The starting design was a nanobody modelled against universal stress protein F from Enterobacterales, with its CDR2 spread across the target's loops and an adjoining helix. All the structures and outcomes below are a model's predictions, plausible but untested by experiment.

Target: MSKKILVPVDISEPELAQQVIPHVEGYAKQDDATIHFLAVIPDYTYFSAYGLGYTSIAPDAGEREAAAMGSLSEIIMKFSLPEDRVEKHVLSGTPKDHILQLAEDIDADVIILASHRPSMSTYLLGSNAAAVVRHAKCSVLVVR

Starting nanobody: EVQLVESGGGLVQAGGSLRLSCVASGITDYIPLMAWYRQPPGNERDWVATILLVIPFYADSVKGRFTVSRDNAKNTLYLQMNSLEPEDTATYYCWDGDNDIWGQGTLVTVSS

Predicted starting complex, target first:
């Protein structure tokens, strides 16, 4: 039975992903695990109601998703993983909700998170990590 | 509620540089999607640049000349404008794409 590992990645802080590399690589080597990388980007409604010729929000949703996938792929390249053991996900919305939902959808064995420093304006992502630890139905490894 | 205040506009000669700032104020957490738009005199408001998290996007007309960036600790969005041309003359507006909030604008005039 191959393990399934969920690795949420904050593409706004790409250096944090380096903290989890040894743990993720260990699972891939020892357990023949499939590694699911997830980046969550903001979702918003197109705002045409303001009556200006800029109702097209450039870039569009497809461009935003493609760019986020590119950023995620660059981060994944830091890991030494077999290509057939990597799944990439870009989802739009709230990080904690998508992390928890994807963990259930793939029947994840473990979620591996890099820690966020609470003294920075990125504390909201830290509160997402706290919510994941509290509500996940699988093991959560928080790497500091 | 987030309020946006742009600054840094002014008169500059063609080939010159300006750096615009947009400070988000109020009870403000991280703003994941921000952008610059500009409205040339007598024209529609046009997209200039967007920053999604840390990923920048640019209109073709400004690529290579303008750089968008942010300082999350200061809740400030920047637009570094280099190699300015007279067609860059416009009122520049900062936009919070998460809350759909606009600043009041800062005027940039590029003389030949």
């Amino acid at each position: 039975m191959s393990k399934k590992i969920l690795v949420p990645v904050d593409i706004s802080e790409p250096e944090l992903a380096q903290q989890v590399i040894p743990h993720v690589e260990g699972y891939a080597k020892q357990d023949d695990a499939t590694i699911h990388f997830l980046a969550v980007i903001p979702d918003y409604t197109y705002f045409s109601a303001y009556g200006l010729g800029y109702t097209s929000i450039a870039p569009d949703a497809g461009e935003r998703e493609a760019a986020a996938m590119g950023s995620l792929s660059e981060i994944i390249m830091k890991f030494s993983l077999p290509e057939d053991r990597v799944e990439k996900h870009v989802l739009s919305g709230t990080p904690k909700d998508h992390i928890l939902q994807l963990a259930e959808d793939i029947d994840a064995d473990v979620i591996i998170l890099a820690s966020h420093r609470p003294s920075m304006s990125t504390y909201l992502l830290g509160s997402n990590a706290a919510a994941v630890v509290r509500h996940a139905k699988c093991s959560v490894l928080v790497v500091r | 509620e987030v309020q946006l205040v742009e600054s840094g506009g002014g008169l500059v000669q063609a080939g010159g540089s300006l750096r615009l700032s947009c400070v988000a104020s109020g009870i403000t957490d991280y703003i994941p999607l921000m952008a610059w738009y500009r409205q040339p005199p007598g024209n529609e408001r046009d997209w200039v640049a967007t920053i999604l998290l840390v990923i920048p996007f640019y209109a073709d007309s400004v690529k290579g000349r303008f750089t968008v960036s942010r300082d999350n600790a200061k809740n400030t969005l920047y637009l570094q404008m280099n190699s300015l041309e007279p067609e860059d003359t416009a009122t520049y507006y900062c936009w919070d794409g998460d809350n759909d909030i606009w600043g009041q604008g800062t005027l940039v005039t590029v003389s030949s």

Numbering runs sequentially along each chain, without an antibody scheme. The nanobody's CDR2, from Thr50 to Phe57, covered the target's Ile11, Ser12, Pro42, Pro59 and the helix around Ala67. CDR1 met target Pro42 and Tyr44, while CDR3 and framework residues lay along the target loop from Phe47 to Ala58. Changes always refer to the nanobody, and "the parent" means the best design up to that point.

## Design 1: positions 50 and 57

If Thr50→Val and Phe57→His were applied, predicted binding went down sharply. In CDR2, Thr50 had hydrogen-bonded to the target's Ala58 backbone, and Phe57 had rested on target Pro59, Arg64 and Ala67. The variant had no reliable placement. Valine lacks the hydroxyl and histidine is more polar than phenylalanine, so either could have been responsible.

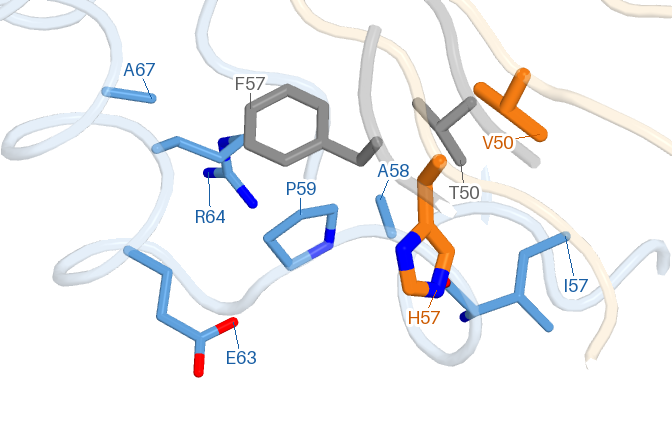
Thr50→Val and Phe57→His near target Ala58, Pro59, Arg64 and Ala67, with old side chains gray, new ones orange and target residues blue. These views use one predicted model apiece and draw its polar contacts as dashes; the text goes by what most predictions agree on, which may be fewer bonds.

## Design 2: positions 53 and 55

With Leu53→Ile and Ile55→Glu included, the nanobody was expected to underperform the parent badly. Leu53 had sat against target Ile11, Ser12 and Pro42, and Ile55 against Ala67 and Ala68. No convincing complex emerged. Different branching or a charge beside two alanines might each have disturbed these mostly nonpolar contacts.

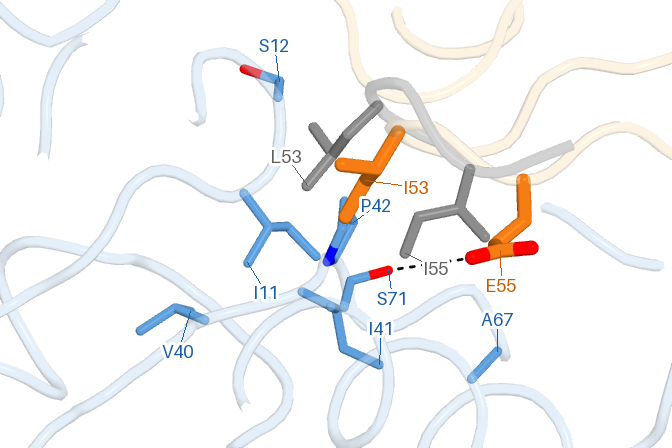
Leu53→Ile and Ile55→Glu near target Ile11, Ser12, Pro42 and Ala67.

## Design 3: position 55

Binding-wise, the Ile55→Val variant was predicted to be severely impaired. Valine is just one carbon smaller than the isoleucine that had touched target Ala67 and Ala68, yet the model could no longer place the nanobody dependably. Shorter reach may have mattered, though the contacts hardly explain so large a drop.

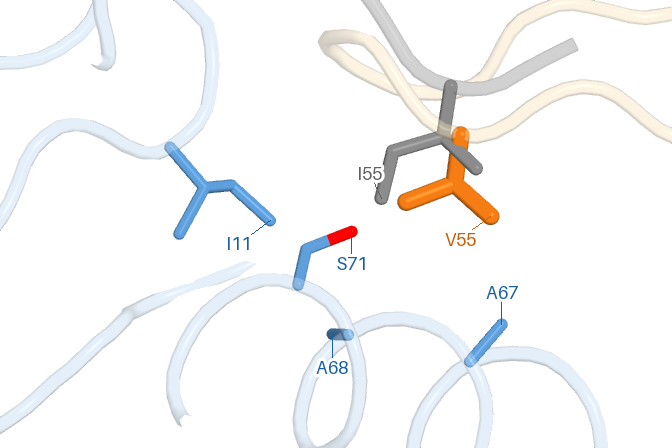
Ile55→Val beside target Ile11, Ala67, Ala68 and Ser71.

## Design 4: positions 53 and 55

When Leu53→Trp and Ile55→Ser went in, computed binding fell steeply. This put a bulky ring at the position facing target Ile11 and Pro42, and a short polar group at the one facing the helix. The binding mode became uncertain, and crowding could not be separated from lost packing as the cause.

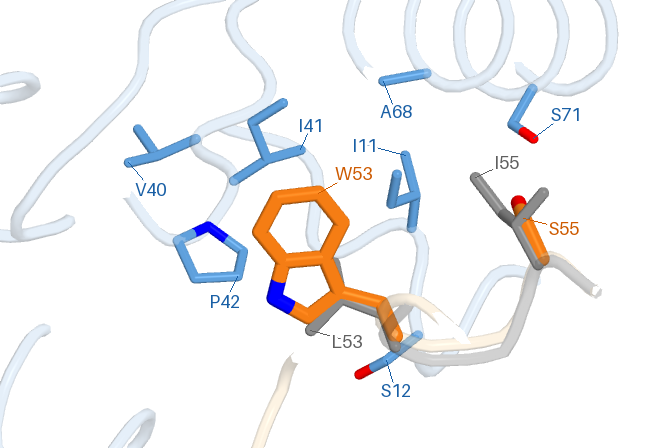
Leu53→Trp and Ile55→Ser, laid onto the parent's pose, near target Ile11, Pro42, Ala68 and Ser71.

## Design 5: position 100

Carrying Asp100→Leu, the nanobody was predicted to track the parent closely. This CDR3 aspartate had lain against target Phe47 and Tyr50, whereas leucine only grazed Phe47. Elsewhere, the nanobody's Tyr30 picked up target Thr122. A greasier side chain evidently gained little from the nearby aromatic rings, and the starting design remained the parent.

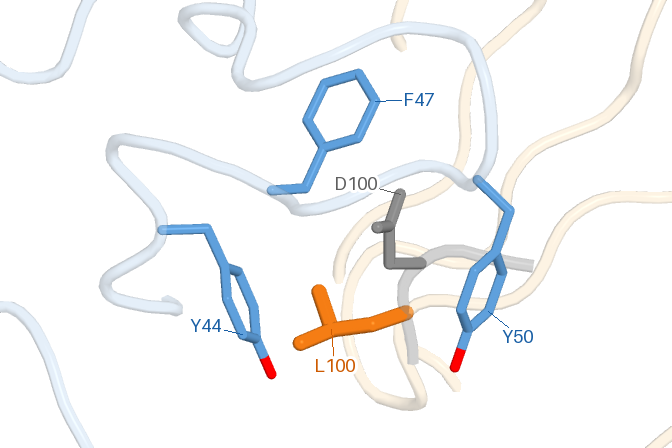
Asp100→Leu near target Tyr44, Phe47 and Tyr50.

## Design 6: positions 33 and 55

In predicted binding, the variant with Leu33→Trp and Ile55→Leu was improved. In CDR1, tryptophan kept leucine's contact with target Tyr44 and added Arg64, whose side chain can lie well against a broad ring. Leu55, branching farther from the backbone than isoleucine, reached target Ile11 as well as Ala67 and Ala68. The nanobody's Tyr37 and Trp102 also gained target Leu52. Either change might have helped, and both were carried forward.

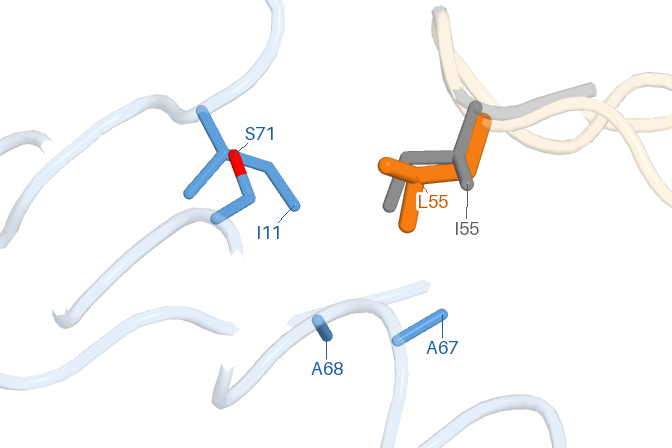
Ile55→Leu beside target Ile11, Ala67, Ala68 and Ser71.

## Design 7: position 97

Once Gly97→Ala was applied, modelled binding went up. In CDR3, glycine had brushed target Tyr44 and Ser48, and alanine brushed only Tyr44, so the contacts offer little explanation. Alanine allows fewer backbone conformations and may have steadied the loop. This design became the parent.

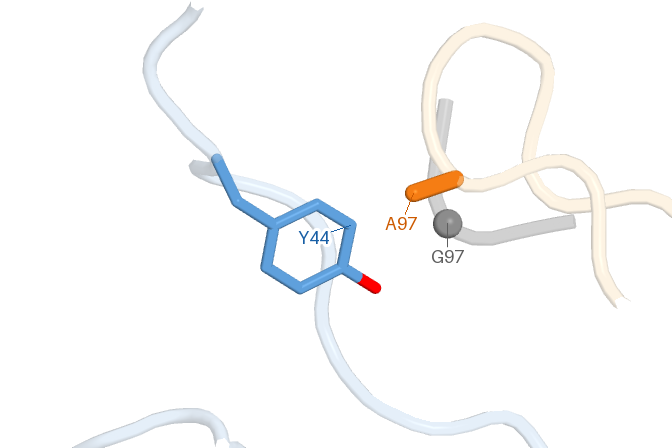
Gly97→Ala next to target Tyr44.

## Design 8: position 57

With Phe57→Trp in place, the nanobody was expected to fall far short of the parent. Tryptophan still met target Pro59, Arg64 and Ala67, but the nanobody shifted. Its Trp33 traded target Asp43 and Arg64 for Phe47, and its Trp47 lost target Ala58. The larger ring apparently fitted only at the expense of other contacts.

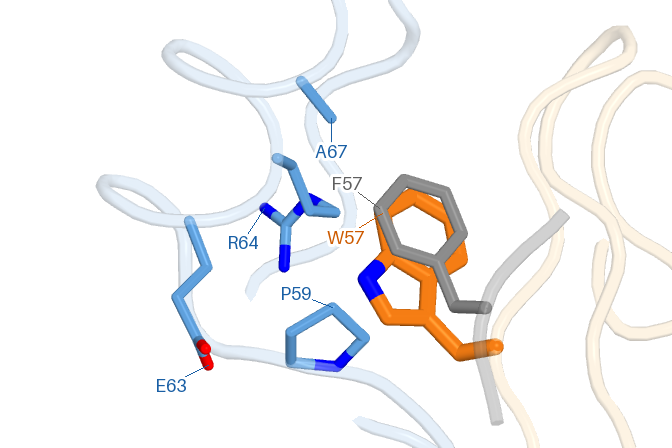
Phe57→Trp against target Pro59, Glu63, Arg64 and Ala67.

## Design 9: positions 55 and 100

The variant combining Leu55→Phe and Asp100→Asn was heavily impaired in predicted binding. Phe55 kept leucine's partners and added target Ser71, while position 100 moved from target Tyr46 to Phe47. Target Ile41 now touched the nanobody's Leu53 instead of its Leu52. The ring may have nudged CDR2 out of its best fit, but neither change was tested alone.

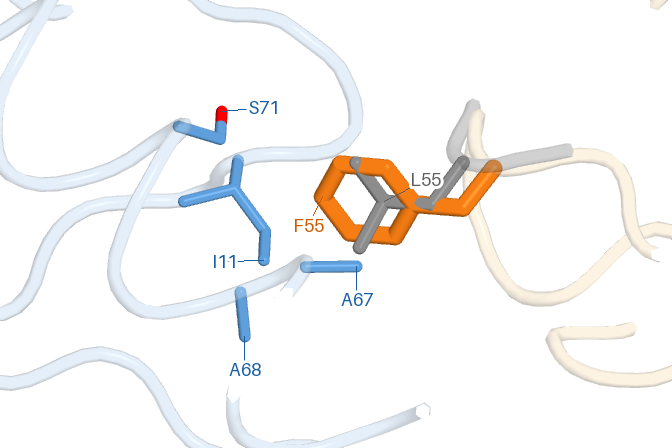
Leu55→Phe beside target Ile11, Ala67, Ala68 and Ser71.

## Design 10: positions 33 and 100

If Trp33→Tyr and Asp100→Val were applied, computed binding stayed flat. Tyr33 kept target Tyr44 and Ile57, gave up Pro42, Asp43 and Arg64, and hydrogen-bonded to the Ala58 backbone. Val100 touched target Phe47 instead of Tyr46. The nanobody's Thr50 and Trp102 also gained hydrogen bonds to the target backbone, while CDR2 lost some packing on target Ile41 and Pro42. Gains and losses seemingly balanced, and the parent stayed.

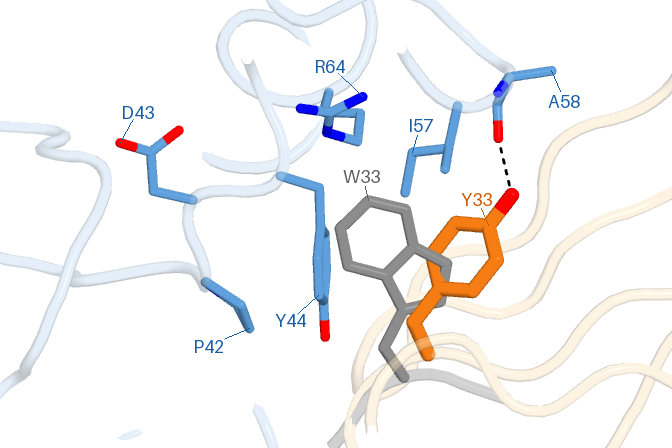
Trp33→Tyr among target Pro42, Tyr44, Ile57, Ala58 and Arg64.

## Design 11: positions 53 and 57

As long as Leu53→Asn and Phe57→Trp were included, the nanobody was predicted to trail the parent by a wide margin. No credible arrangement on the target was found. Trp57 had already been costly alone, so the harm from putting a polar amide by target Ile11 and Pro42 could not be judged separately.

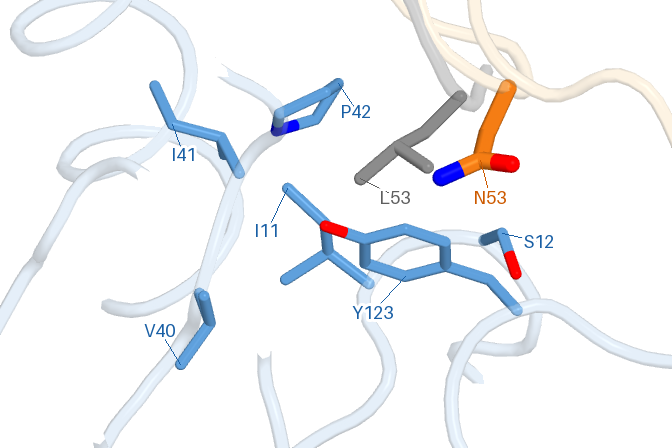
Leu53→Asn, laid onto the parent's pose, near target Ile11, Ser12, Pro42 and Tyr123.

## Design 12: position 55

Binding-wise, the Leu55→Asn variant was predicted to be essentially unchanged. Asparagine lost target Ile11 and Ala68 but kept Ala67 and hydrogen-bonded to Ser71. The nanobody also gained contacts with target Ser12 and Glu63 and lost others with Ile41 and Asp43. The hydrogen bond plausibly offset the lost packing, suggesting that this position need not be nonpolar. The parent kept leucine.

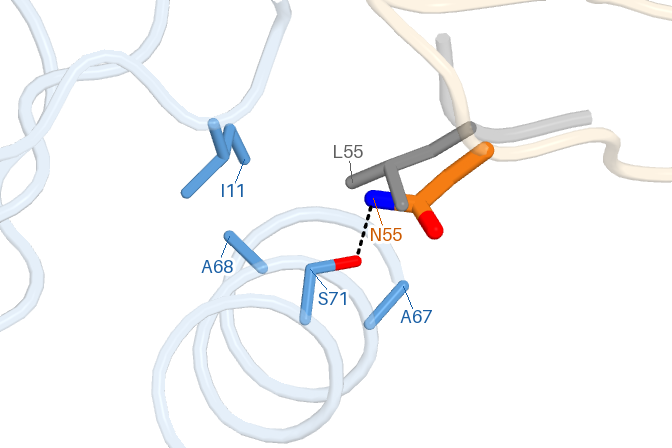
Leu55→Asn beside target Ile11, Ala67, Ala68 and Ser71.

## Design 13: position 53

When Leu53→Lys was applied, expected binding dropped a long way. Lysine formed a salt bridge with target Asp10 and still touched Ser12 and Pro42, but it lost Ile11, and the nanobody's Trp33 lost target Asp43. The ion pair probably could not make up for poorer nonpolar packing and the cost of drawing a charge out of water.

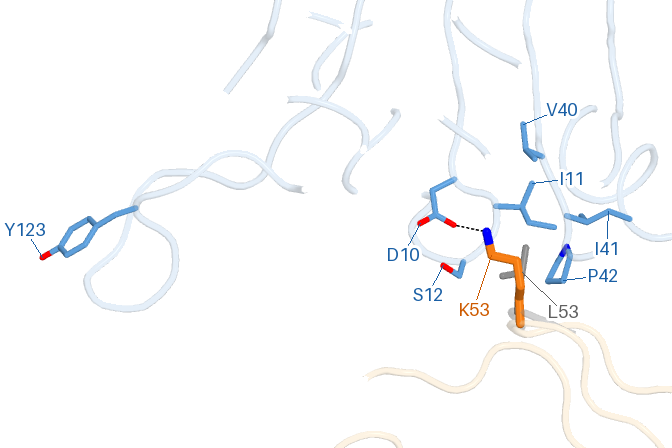
Leu53→Lys near target Asp10, Ile11, Ser12 and Pro42.

## Design 14: positions 55 and 57

With Leu55→Asn and Phe57→Tyr, the nanobody was modelled to do far worse than the parent. Its position on the target could not be pinned down. Since Asn55 alone had been tolerated, suspicion fell on tyrosine's added hydroxyl near target Pro59, Arg64 and Ala67, although the two changes may have interacted.

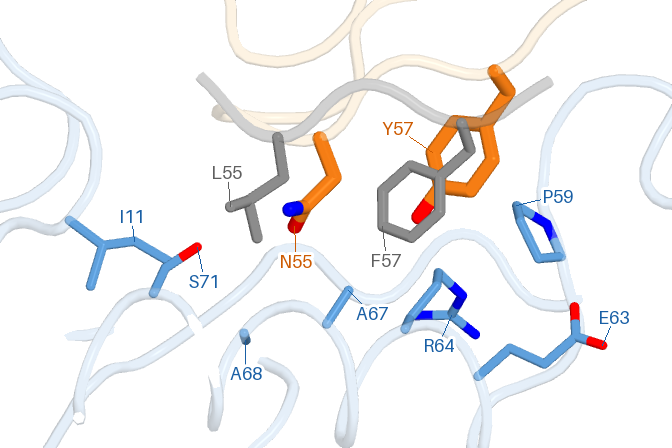
Leu55→Asn and Phe57→Tyr near target Pro59, Arg64, Ala67 and Ser71.

## Design 15: positions 50 and 55

For predicted binding, the variant with Thr50→Ala and Leu55→Ile was impaired. Alanine barely reached target Pro59, which threonine had packed against, and isoleucine kept target Ala67 and Ala68 but lost Ile11. The nanobody also gained a contact with target Phe47 and lost one with Asp43. Both changes thinned the CDR2 packing, so either could have contributed.

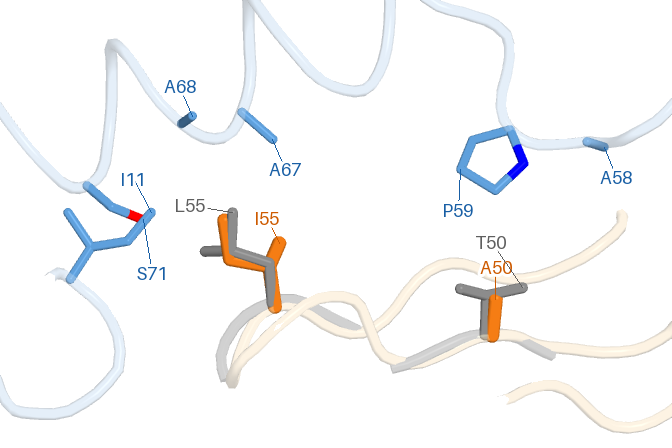
Thr50→Ala and Leu55→Ile near target Ile11, Pro59, Ala67 and Ala68.

## Design 16: positions 32 and 98

If Pro32→Ala and Asp98→Gly were applied, modelled binding rose. In CDR1, Ala32 kept proline's contact with target Pro42 and added Tyr123. In CDR3, Asp98 had had no consistent partner, whereas glycine lightly touched target Tyr44 and Phe47. The nanobody's Phe57 gained target Glu63, and its Trp33 lost Asp43. Freer loops or the removal of an unpaired charge may have helped. Both changes were kept, with the credit undivided.

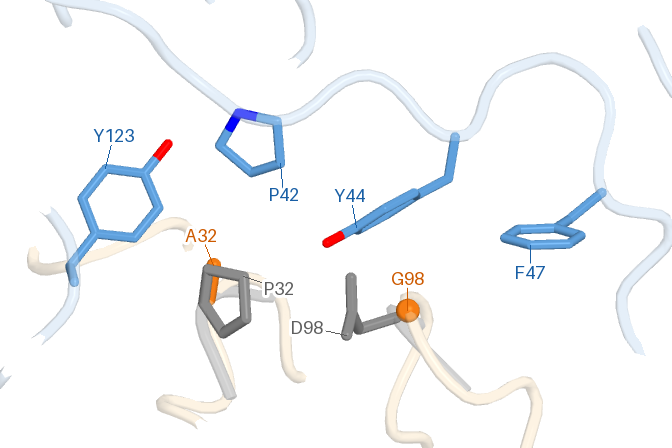
Pro32→Ala and Asp98→Gly near target Pro42, Tyr44, Phe47 and Tyr123.

## What the target wants

Design 16 was the best overall, with a confidently modelled interface and much better predicted binding than the start. It carried Pro32→Ala, Leu33→Trp, Ile55→Leu, Gly97→Ala and Asp98→Gly.

Final nanobody: EVQLVESGGGLVQAGGSLRLSCVASGITDYIAWMAWYRQPPGNERDWVATILLVLPFYADSVKGRFTVSRDNAKNTLYLQMNSLEPEDTATYYCWDAGNDIWGQGTLVTVSS

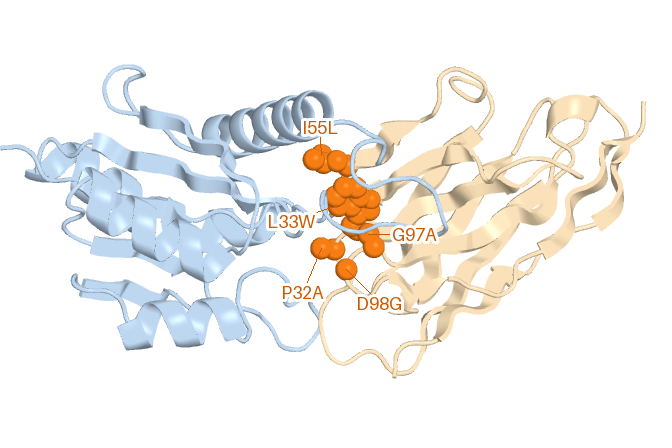
The final complex, with the target pale blue, the nanobody pale orange and side chains that differ from the start as orange spheres.

The predictions favor a closely fitted, mostly nonpolar CDR2. Keep Leu53 against target Ile11, Ser12 and Pro42, and Phe57 against target Pro59 and the helix, since every design replacing either fared much worse. Thr50 on target Pro59 also looks worth keeping, though it was never changed alone. Position 55 suits leucine reaching target Ile11, or asparagine bonding to target Ser71.

Around that core, the predictions favor an aromatic residue at 33 against target Tyr44, and small residues at 32, 97 and 98, of which only Ala97 was tested alone. Position 100 seems to offer little. Avoid lysine at 53, valine at 55 and a bigger ring at 57, and be wary of new contacts that come at the cost of the existing packing.